Client: The target is a polyphosphate kinase N-terminal domain-containing protein from Bacillota.

Target sequence: MMNKNYDFSYTQDRELSWLKFNERVLREADKKNVPIFERLKFLEIFTNNLDEFFMVRVGSIHEMSLIHDNHRDIRSDLTPEEQLDEIAKHVRPLYELRDKIFAKVSRELADKKIKRCQIEELEKEEKKN

Starting minibinder: MNESLIKRIYDLEARLYEDEETGKFIVTVREGDKYKKFEFKTLRGALRKFVKIVEKYLEELKQ

Predicted structure:
Amino acid sequence: MMNKNYDFSYTQDRELSWLKFNERVLREADKKNVPIFERLKFLEIFTNNLDEFFMVRVGSIHEMSLIHDNHRDIRSDLTPEEQLDEIAKHVRPLYELRDKIFAKVSRELADKKIKRCQIEELEKEEKKN
Amino acid sequence: MNESLIKRIYDLEARLYEDEETGKFIVTVREGDKYKKFEFKTLRGALRKFVKIVEKYLEELKQ
Repeated sequence: MMNKNYDFSYTQDRELSWLKFNERVLREADKKNVPIFERLKFLEIFTNNLDEFFMVRVGSIHEMSLIHDNHRDIRSDLTPEEQLDEIAKHVRPLYELRDKIFAKVSRELADKKIKRCQIEELEKEEKKN
Repeated sequence: MNESLIKRIYDLEARLYEDEETGKFIVTVREGDKYKKFEFKTLRGALRKFVKIVEKYLEELKQ
């Protein structure tokens, strides 16, 4: 019992550390001195990685609930529903941050396309004259 | 669950992690039996390499 509790606490700490590491990855997409297409690619890699983390963890909790008939898990001292709530607490803010950063990058991309079109128009007007 | 960024596609496995002792960022790539390891001073540099590795592999699959 005691050894299993220590092991489960250590495992949850590693998951939280993993989420904090991936937040650092996400925040690299928020840096304006990174080329805009690289920022989009960082967002895509982050999103895929977070999706896989969430789906794997949810699937694992679901499988354990089927085996243990929704009893309190001795590893975490939480029910499957409580475990899902804890994961969602940490994952949801990362998706929200990702959406905010994606909106910023998308706006910057649109602004750059507008500026390119304006330069092309000026070049066309010069030829007419 | 690893404390790293991982991408797996068929026989490709790419990982990016921070070496806590040195503070460097490591990118490893396994493609079948081939293995490569790269070190970077910054997370941005490692991310750039990680993305390039994944994209190159995907382009090769389309051929």

Consultant: All structures and binding effects here are model predictions, not experimental findings.

Client: What does E3P/F50R do to the binder?

Consultant: It is predicted to strengthen binding and becomes the baseline. In the binder's opening loop, E3 touches target S17 and W18, whereas P3 has no lasting contact. On helix 1, R50 meets target I45 as F50 did. The pose shifts: binder S4 loses its backbone hydrogen bond to target W18, R15 gains a salt bridge to target E52, and E18 and F25 reach target F21. Neither mutation can take sole credit.

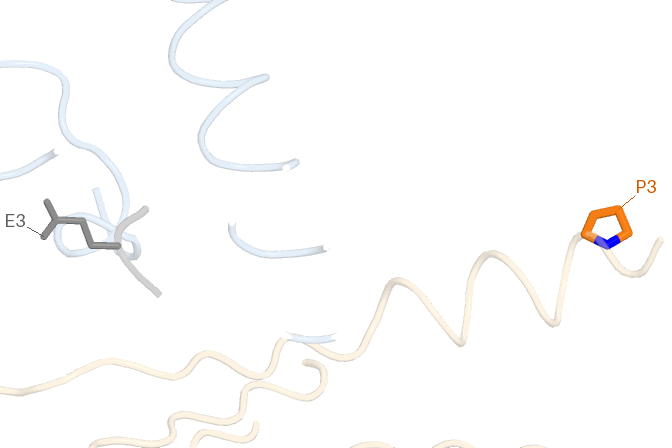
E3P, with no target residue near enough to draw; close-ups show old side chains gray, new ones orange and target residues blue. The close-ups each come from a single predicted structure, whose polar contacts are dashed; some don't hold up in repeat predictions, and the text doesn't count them.

Client: How about E13K/E18Q, on strand 2?

Consultant: That candidate ranks far lower, with no reliable pose. E13 has no stable target contact, but E18 lies against target F21 and pairs with R24. Neutral glutamine cannot keep that salt bridge, a plausible cause.

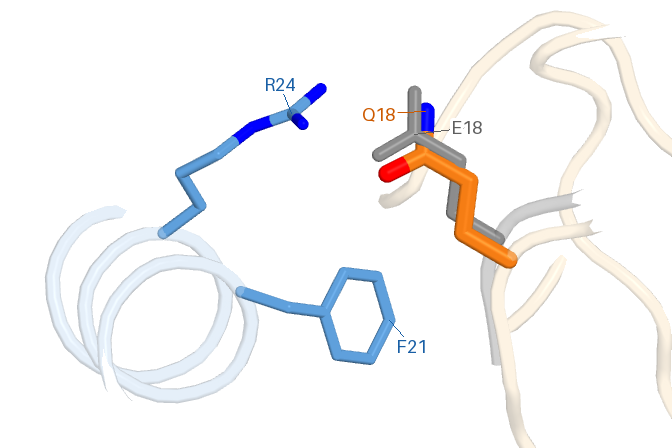
E18Q with target F21 and R24.

Client: And R15K/E55Q?

Consultant: The ranking is essentially unchanged, so the baseline stays. K15 drops the salt bridge to target E52, and Q55, on helix 1, only grazes target K41, the former charge partner of E55. Both bridges seem dispensable.

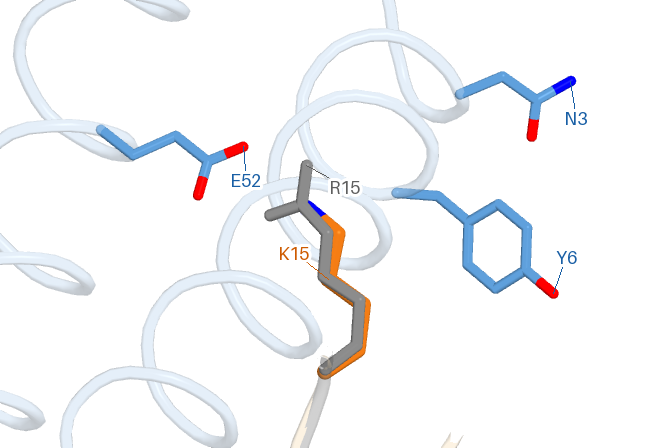
R15K with target N3, Y6 and E52.

Client: What happens with L43K/L47F?

Consultant: Predicted binding weakens sharply, and the pose becomes uncertain. These helix 1 leucines cover a largely nonpolar patch: L43 meets target F21, R24, V25 and E28, and L47 meets V25, E28, F42 and I45. Lysine may bury a charge there, while phenylalanine may crowd it.

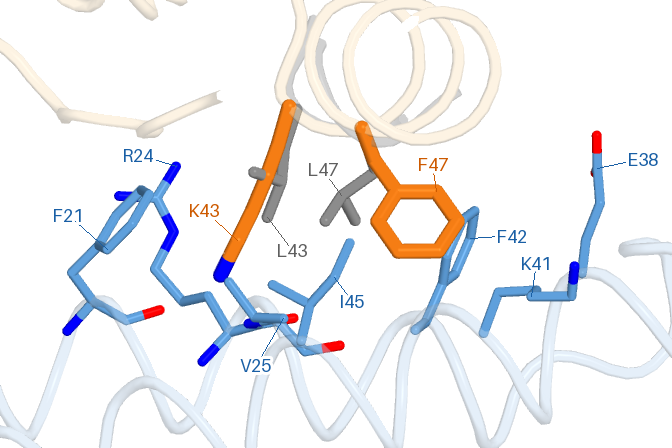
L43K/L47F with target F21, R24, V25, F42 and I45.

Client: What about L43V/R48I?

Consultant: It ranks much lower and cannot be placed with confidence. Valine shortens the reach toward target F21 and V25, and isoleucine cannot replace the salt bridge from R48, also on helix 1, to target E38. Either could be responsible.

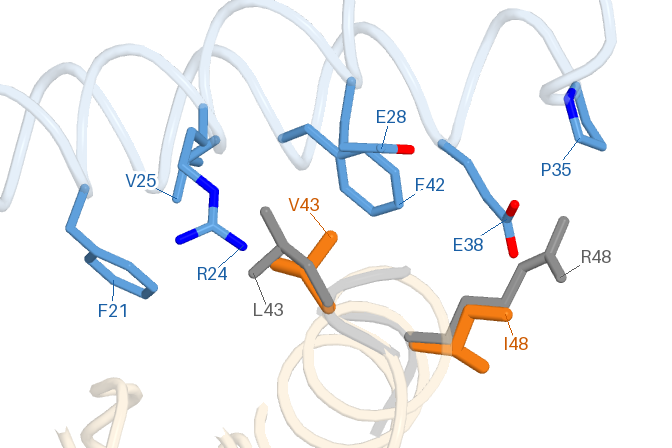
L43V/R48I with target F21, V25 and E38.

Client: And R15K/L47V?

Consultant: This is predicted to weaken binding greatly, leaving no dependable pose. R15K appeared in a neutral pair earlier, so suspicion falls on valine, probably too short to fill leucine's place between target V25 and F42.

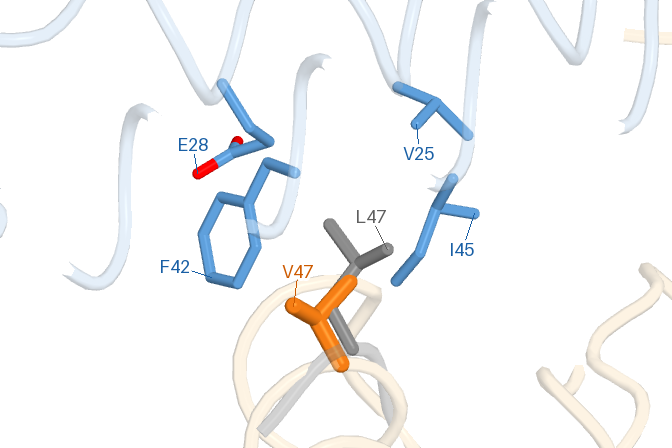
L47V with target V25, E28, F42 and I45.

Client: How does R44W/E55R fare?

Consultant: It ranks far lower, without a convincing pose. From helix 1, R44 forms a salt bridge with target E28, hydrogen bonds to N33 and touches V34, despite the like charge of K31 nearby. Tryptophan cannot reproduce that network, and R55 may repel target K41.

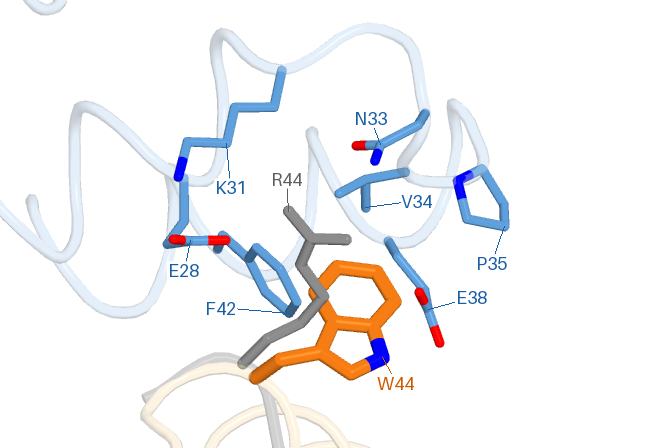
R44W with target E28, K31, N33 and V34.

Client: What of R44Q/R48H?

Consultant: Binding is predicted to weaken greatly, and no clear pose emerges. Both replacements are shorter and largely uncharged, so the likely cost is the salt bridges to target E28 and E38.

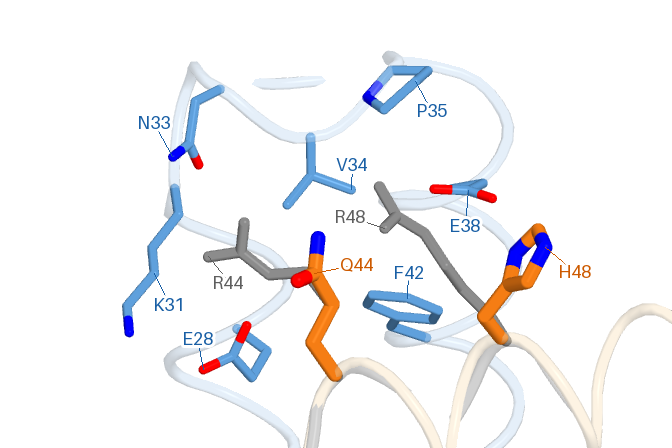
R44Q/R48H with target E28, N33 and E38.

Client: And M1P/R15T?

Consultant: This one ranks higher and is carried forward. Position 1 makes no lasting contact before or after, and T15 gives up the bridge to target E52. Meanwhile binder P3 settles against target S17, W18 and F21, while E18 and F25 leave F21. Proline may stiffen the opening loop, and threonine suits a strand, but their contributions cannot be separated.

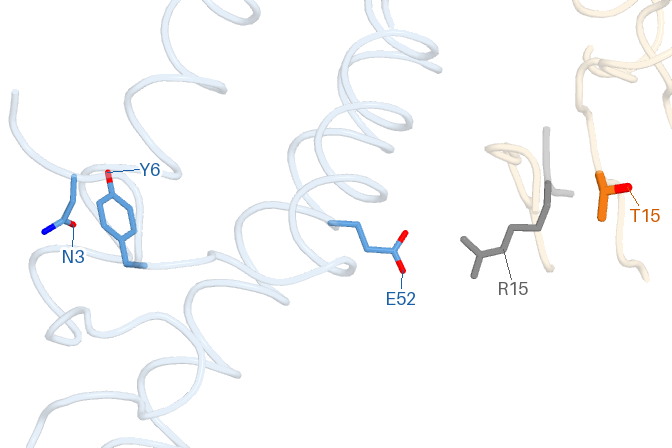
R15T with target N3, Y6 and E52.

Client: What does S4R/L47I do?

Consultant: It ranks far below the new baseline, with no trustworthy pose. In that baseline, the S4 backbone again hydrogen bonds to target W18, and a bulky arginine might disturb this loop. Isoleucine branches closer to the backbone than leucine and may fit poorly against target V25 and F42.

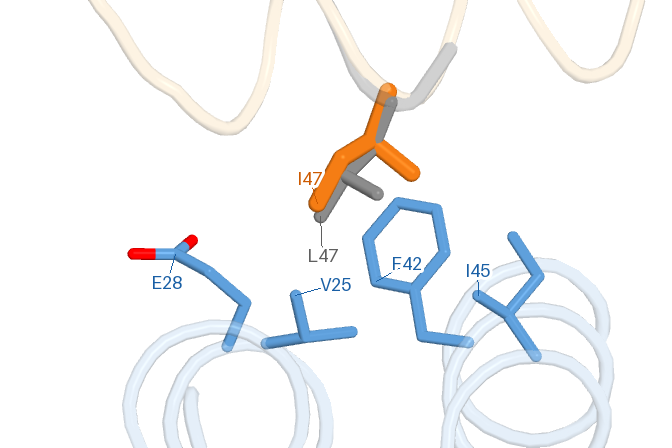
L47I with target V25, E28, F42 and I45.

Client: And L16M/L47M?

Consultant: Predicted binding is about the same, and the baseline stands. On strand 2, M16 keeps leucine's contact with target F21 and adds V25. M47 keeps target V25, E28 and F42 and adds I45, but binder P3 loses its contacts. Flexible, nonpolar methionine apparently adapts to leucine's space.

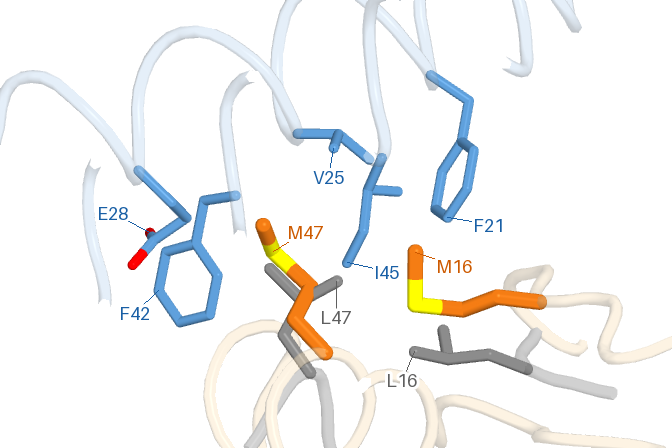
L16M/L47M with target F21, V25, F42 and I45.

Client: How about L5M/R48Y?

Consultant: The candidate ranks much lower, and its placement is unreliable. L5, on strand 1, rests against target F21, which methionine might also manage. Losing the R48 charge opposite target E38 is the likelier problem, though it is not isolated.

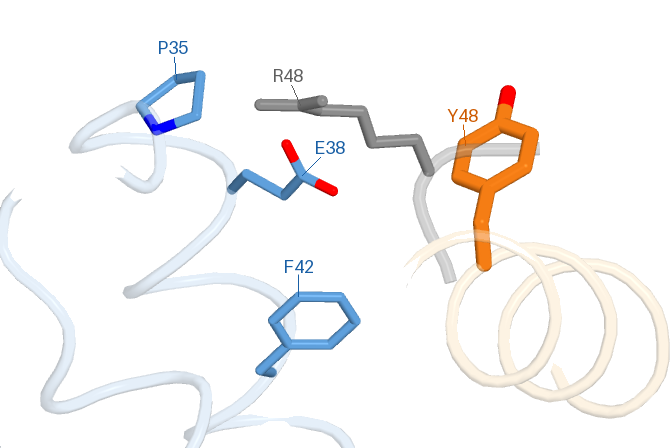
R48Y with target P35, E38 and F42.

Client: What happens with L43V/L47H?

Consultant: It is predicted to weaken binding severely, with no settled pose. A shorter side chain and a polar ring replace the leucines over target F21, V25 and F42, probably spoiling the hydrophobic fit.

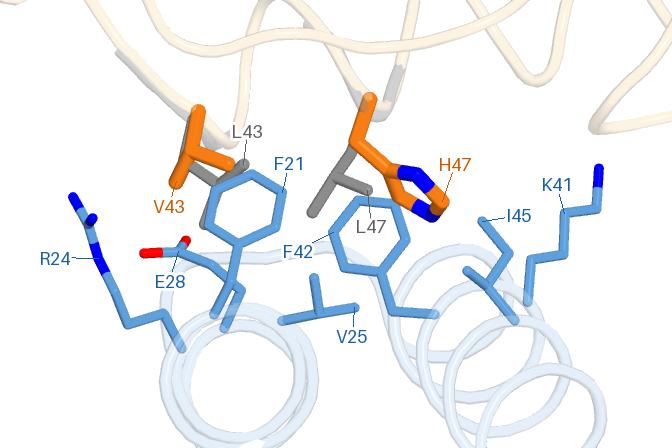
L43V/L47H with target F21, V25 and F42.

Client: And L47I/E55D?

Consultant: It ranks far lower and lacks a credible pose. Aspartate keeps the charge facing target K41, with less reach. Since E55Q seemed tolerable, isoleucine's fit against target V25 and F42 is the stronger suspect.

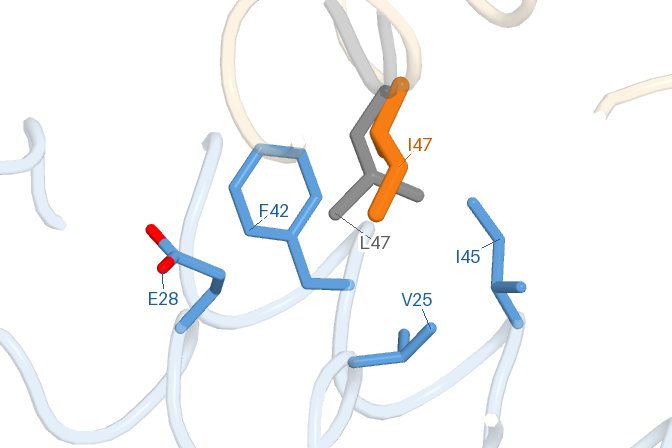
L47I with target V25, E28, F42 and I45.

Client: What about K52E/K62A, on helix 1?

Consultant: The pair is predicted to strengthen binding and becomes the baseline. Neither position holds a target contact before or after, and binder L43 loses touch with target V25. Contacts do not explain the gain, though the binder's lower net charge might matter.

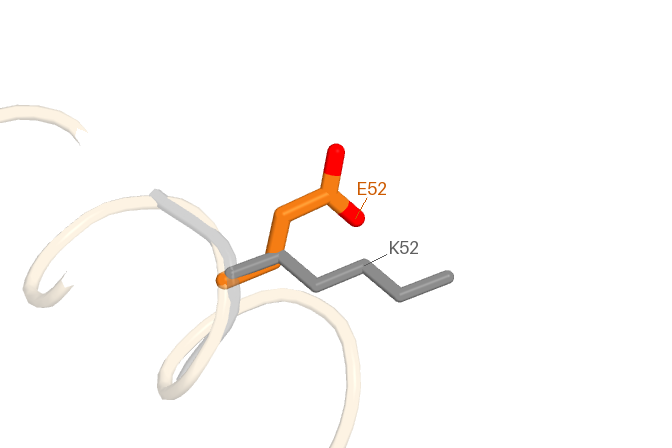
K52E, with no target residue near enough to draw.

Client: And L43K/R48Y?

Consultant: This ranks much lower, with the pose unresolved. Lysine puts a positive charge where leucine meets target F21 and R24, and tyrosine removes the one paired with target E38. Both plausibly hurt.

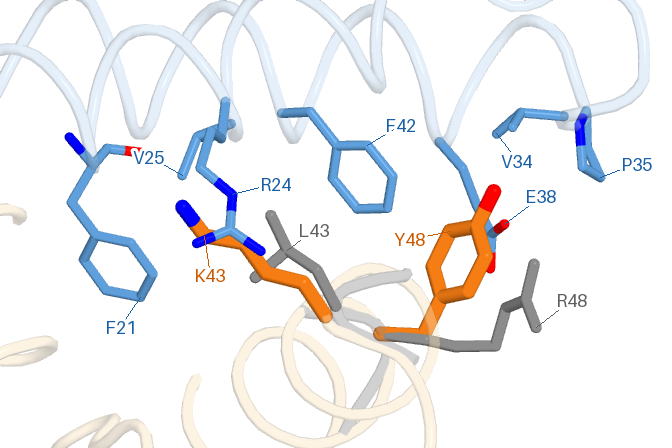
L43K/R48Y with target F21, R24 and E38.

Client: How does P3W/R44M fare?

Consultant: Predicted binding is far weaker, and the binder adopts a different pose. W3 lies against target V58, G59 and H62 instead of S17, W18 and F21. M44 touches target K41 and F42, without arginine's links to E28 and N33. Losing those polar anchors may permit the move, or tryptophan's bulk may force it.

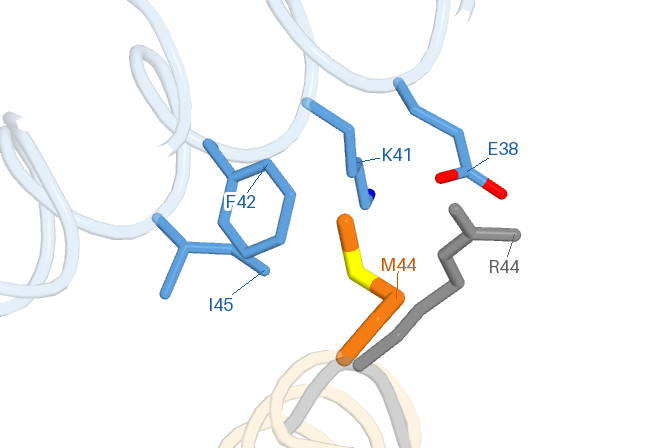
R44M with target E38, K41, F42 and I45.

Client: And N2P/A14V?

Consultant: It ranks higher and is kept. Neither position has a lasting target contact, old or new, so contacts offer no explanation. Proline may restrain the opening loop, and valine generally favors strands such as strand 2.

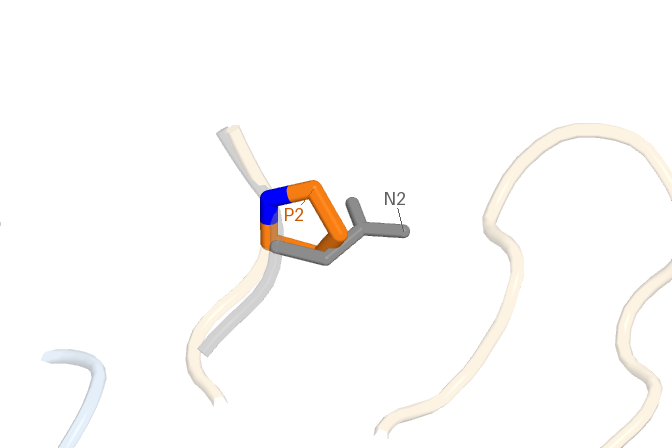
N2P, with no target residue near enough to draw.

Client: Which design is best overall?

Consultant: That last candidate, carrying M1P/N2P/E3P/A14V/R15T/F50R/K52E/K62A. It ranks far above the start, with a confidently predicted interface.

Final sequence: PPPSLIKRIYDLEVTLYEDEETGKFIVTVREGDKYKKFEFKTLRGALRKRVEIVEKYLEELAQ

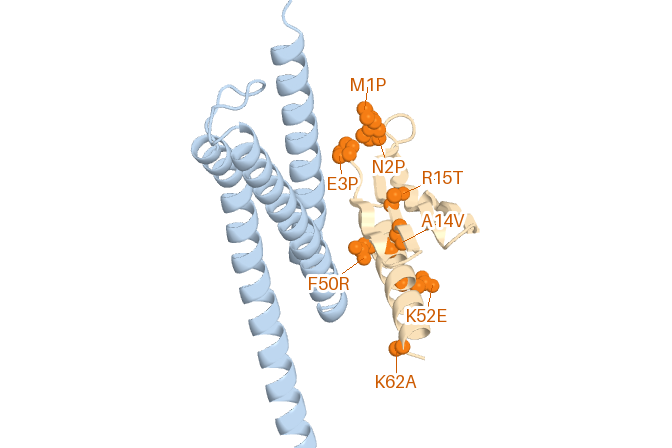
The final complex, target pale blue and binder pale orange, with side chains that differ from the start as orange spheres.

Client: So what does this target want from a binder?

Consultant: The predictions favor a nonpolar center bordered by matched charges. Binder L43 and L47 cover the patch around target F21, V25 and F42, with L5 and L16 also meeting F21. Position 47 appears to need leucine or methionine, and every candidate changing L43 ranks far lower.

Around that center, they favor R44 for target E28 and N33, R48 for target E38, and E18 for target R24. Binder P3 and the S4 backbone hold the edge at target W18. The salt bridges from positions 15 and 55 look optional, and the gains come mostly with mutations outside the central contacts.

The changes to avoid are lysine or valine at 43, rings or beta-branched side chains at 47, and loss of charge at 18, 44 or 48. Because all mutations come in pairs, these single-position preferences remain inferences.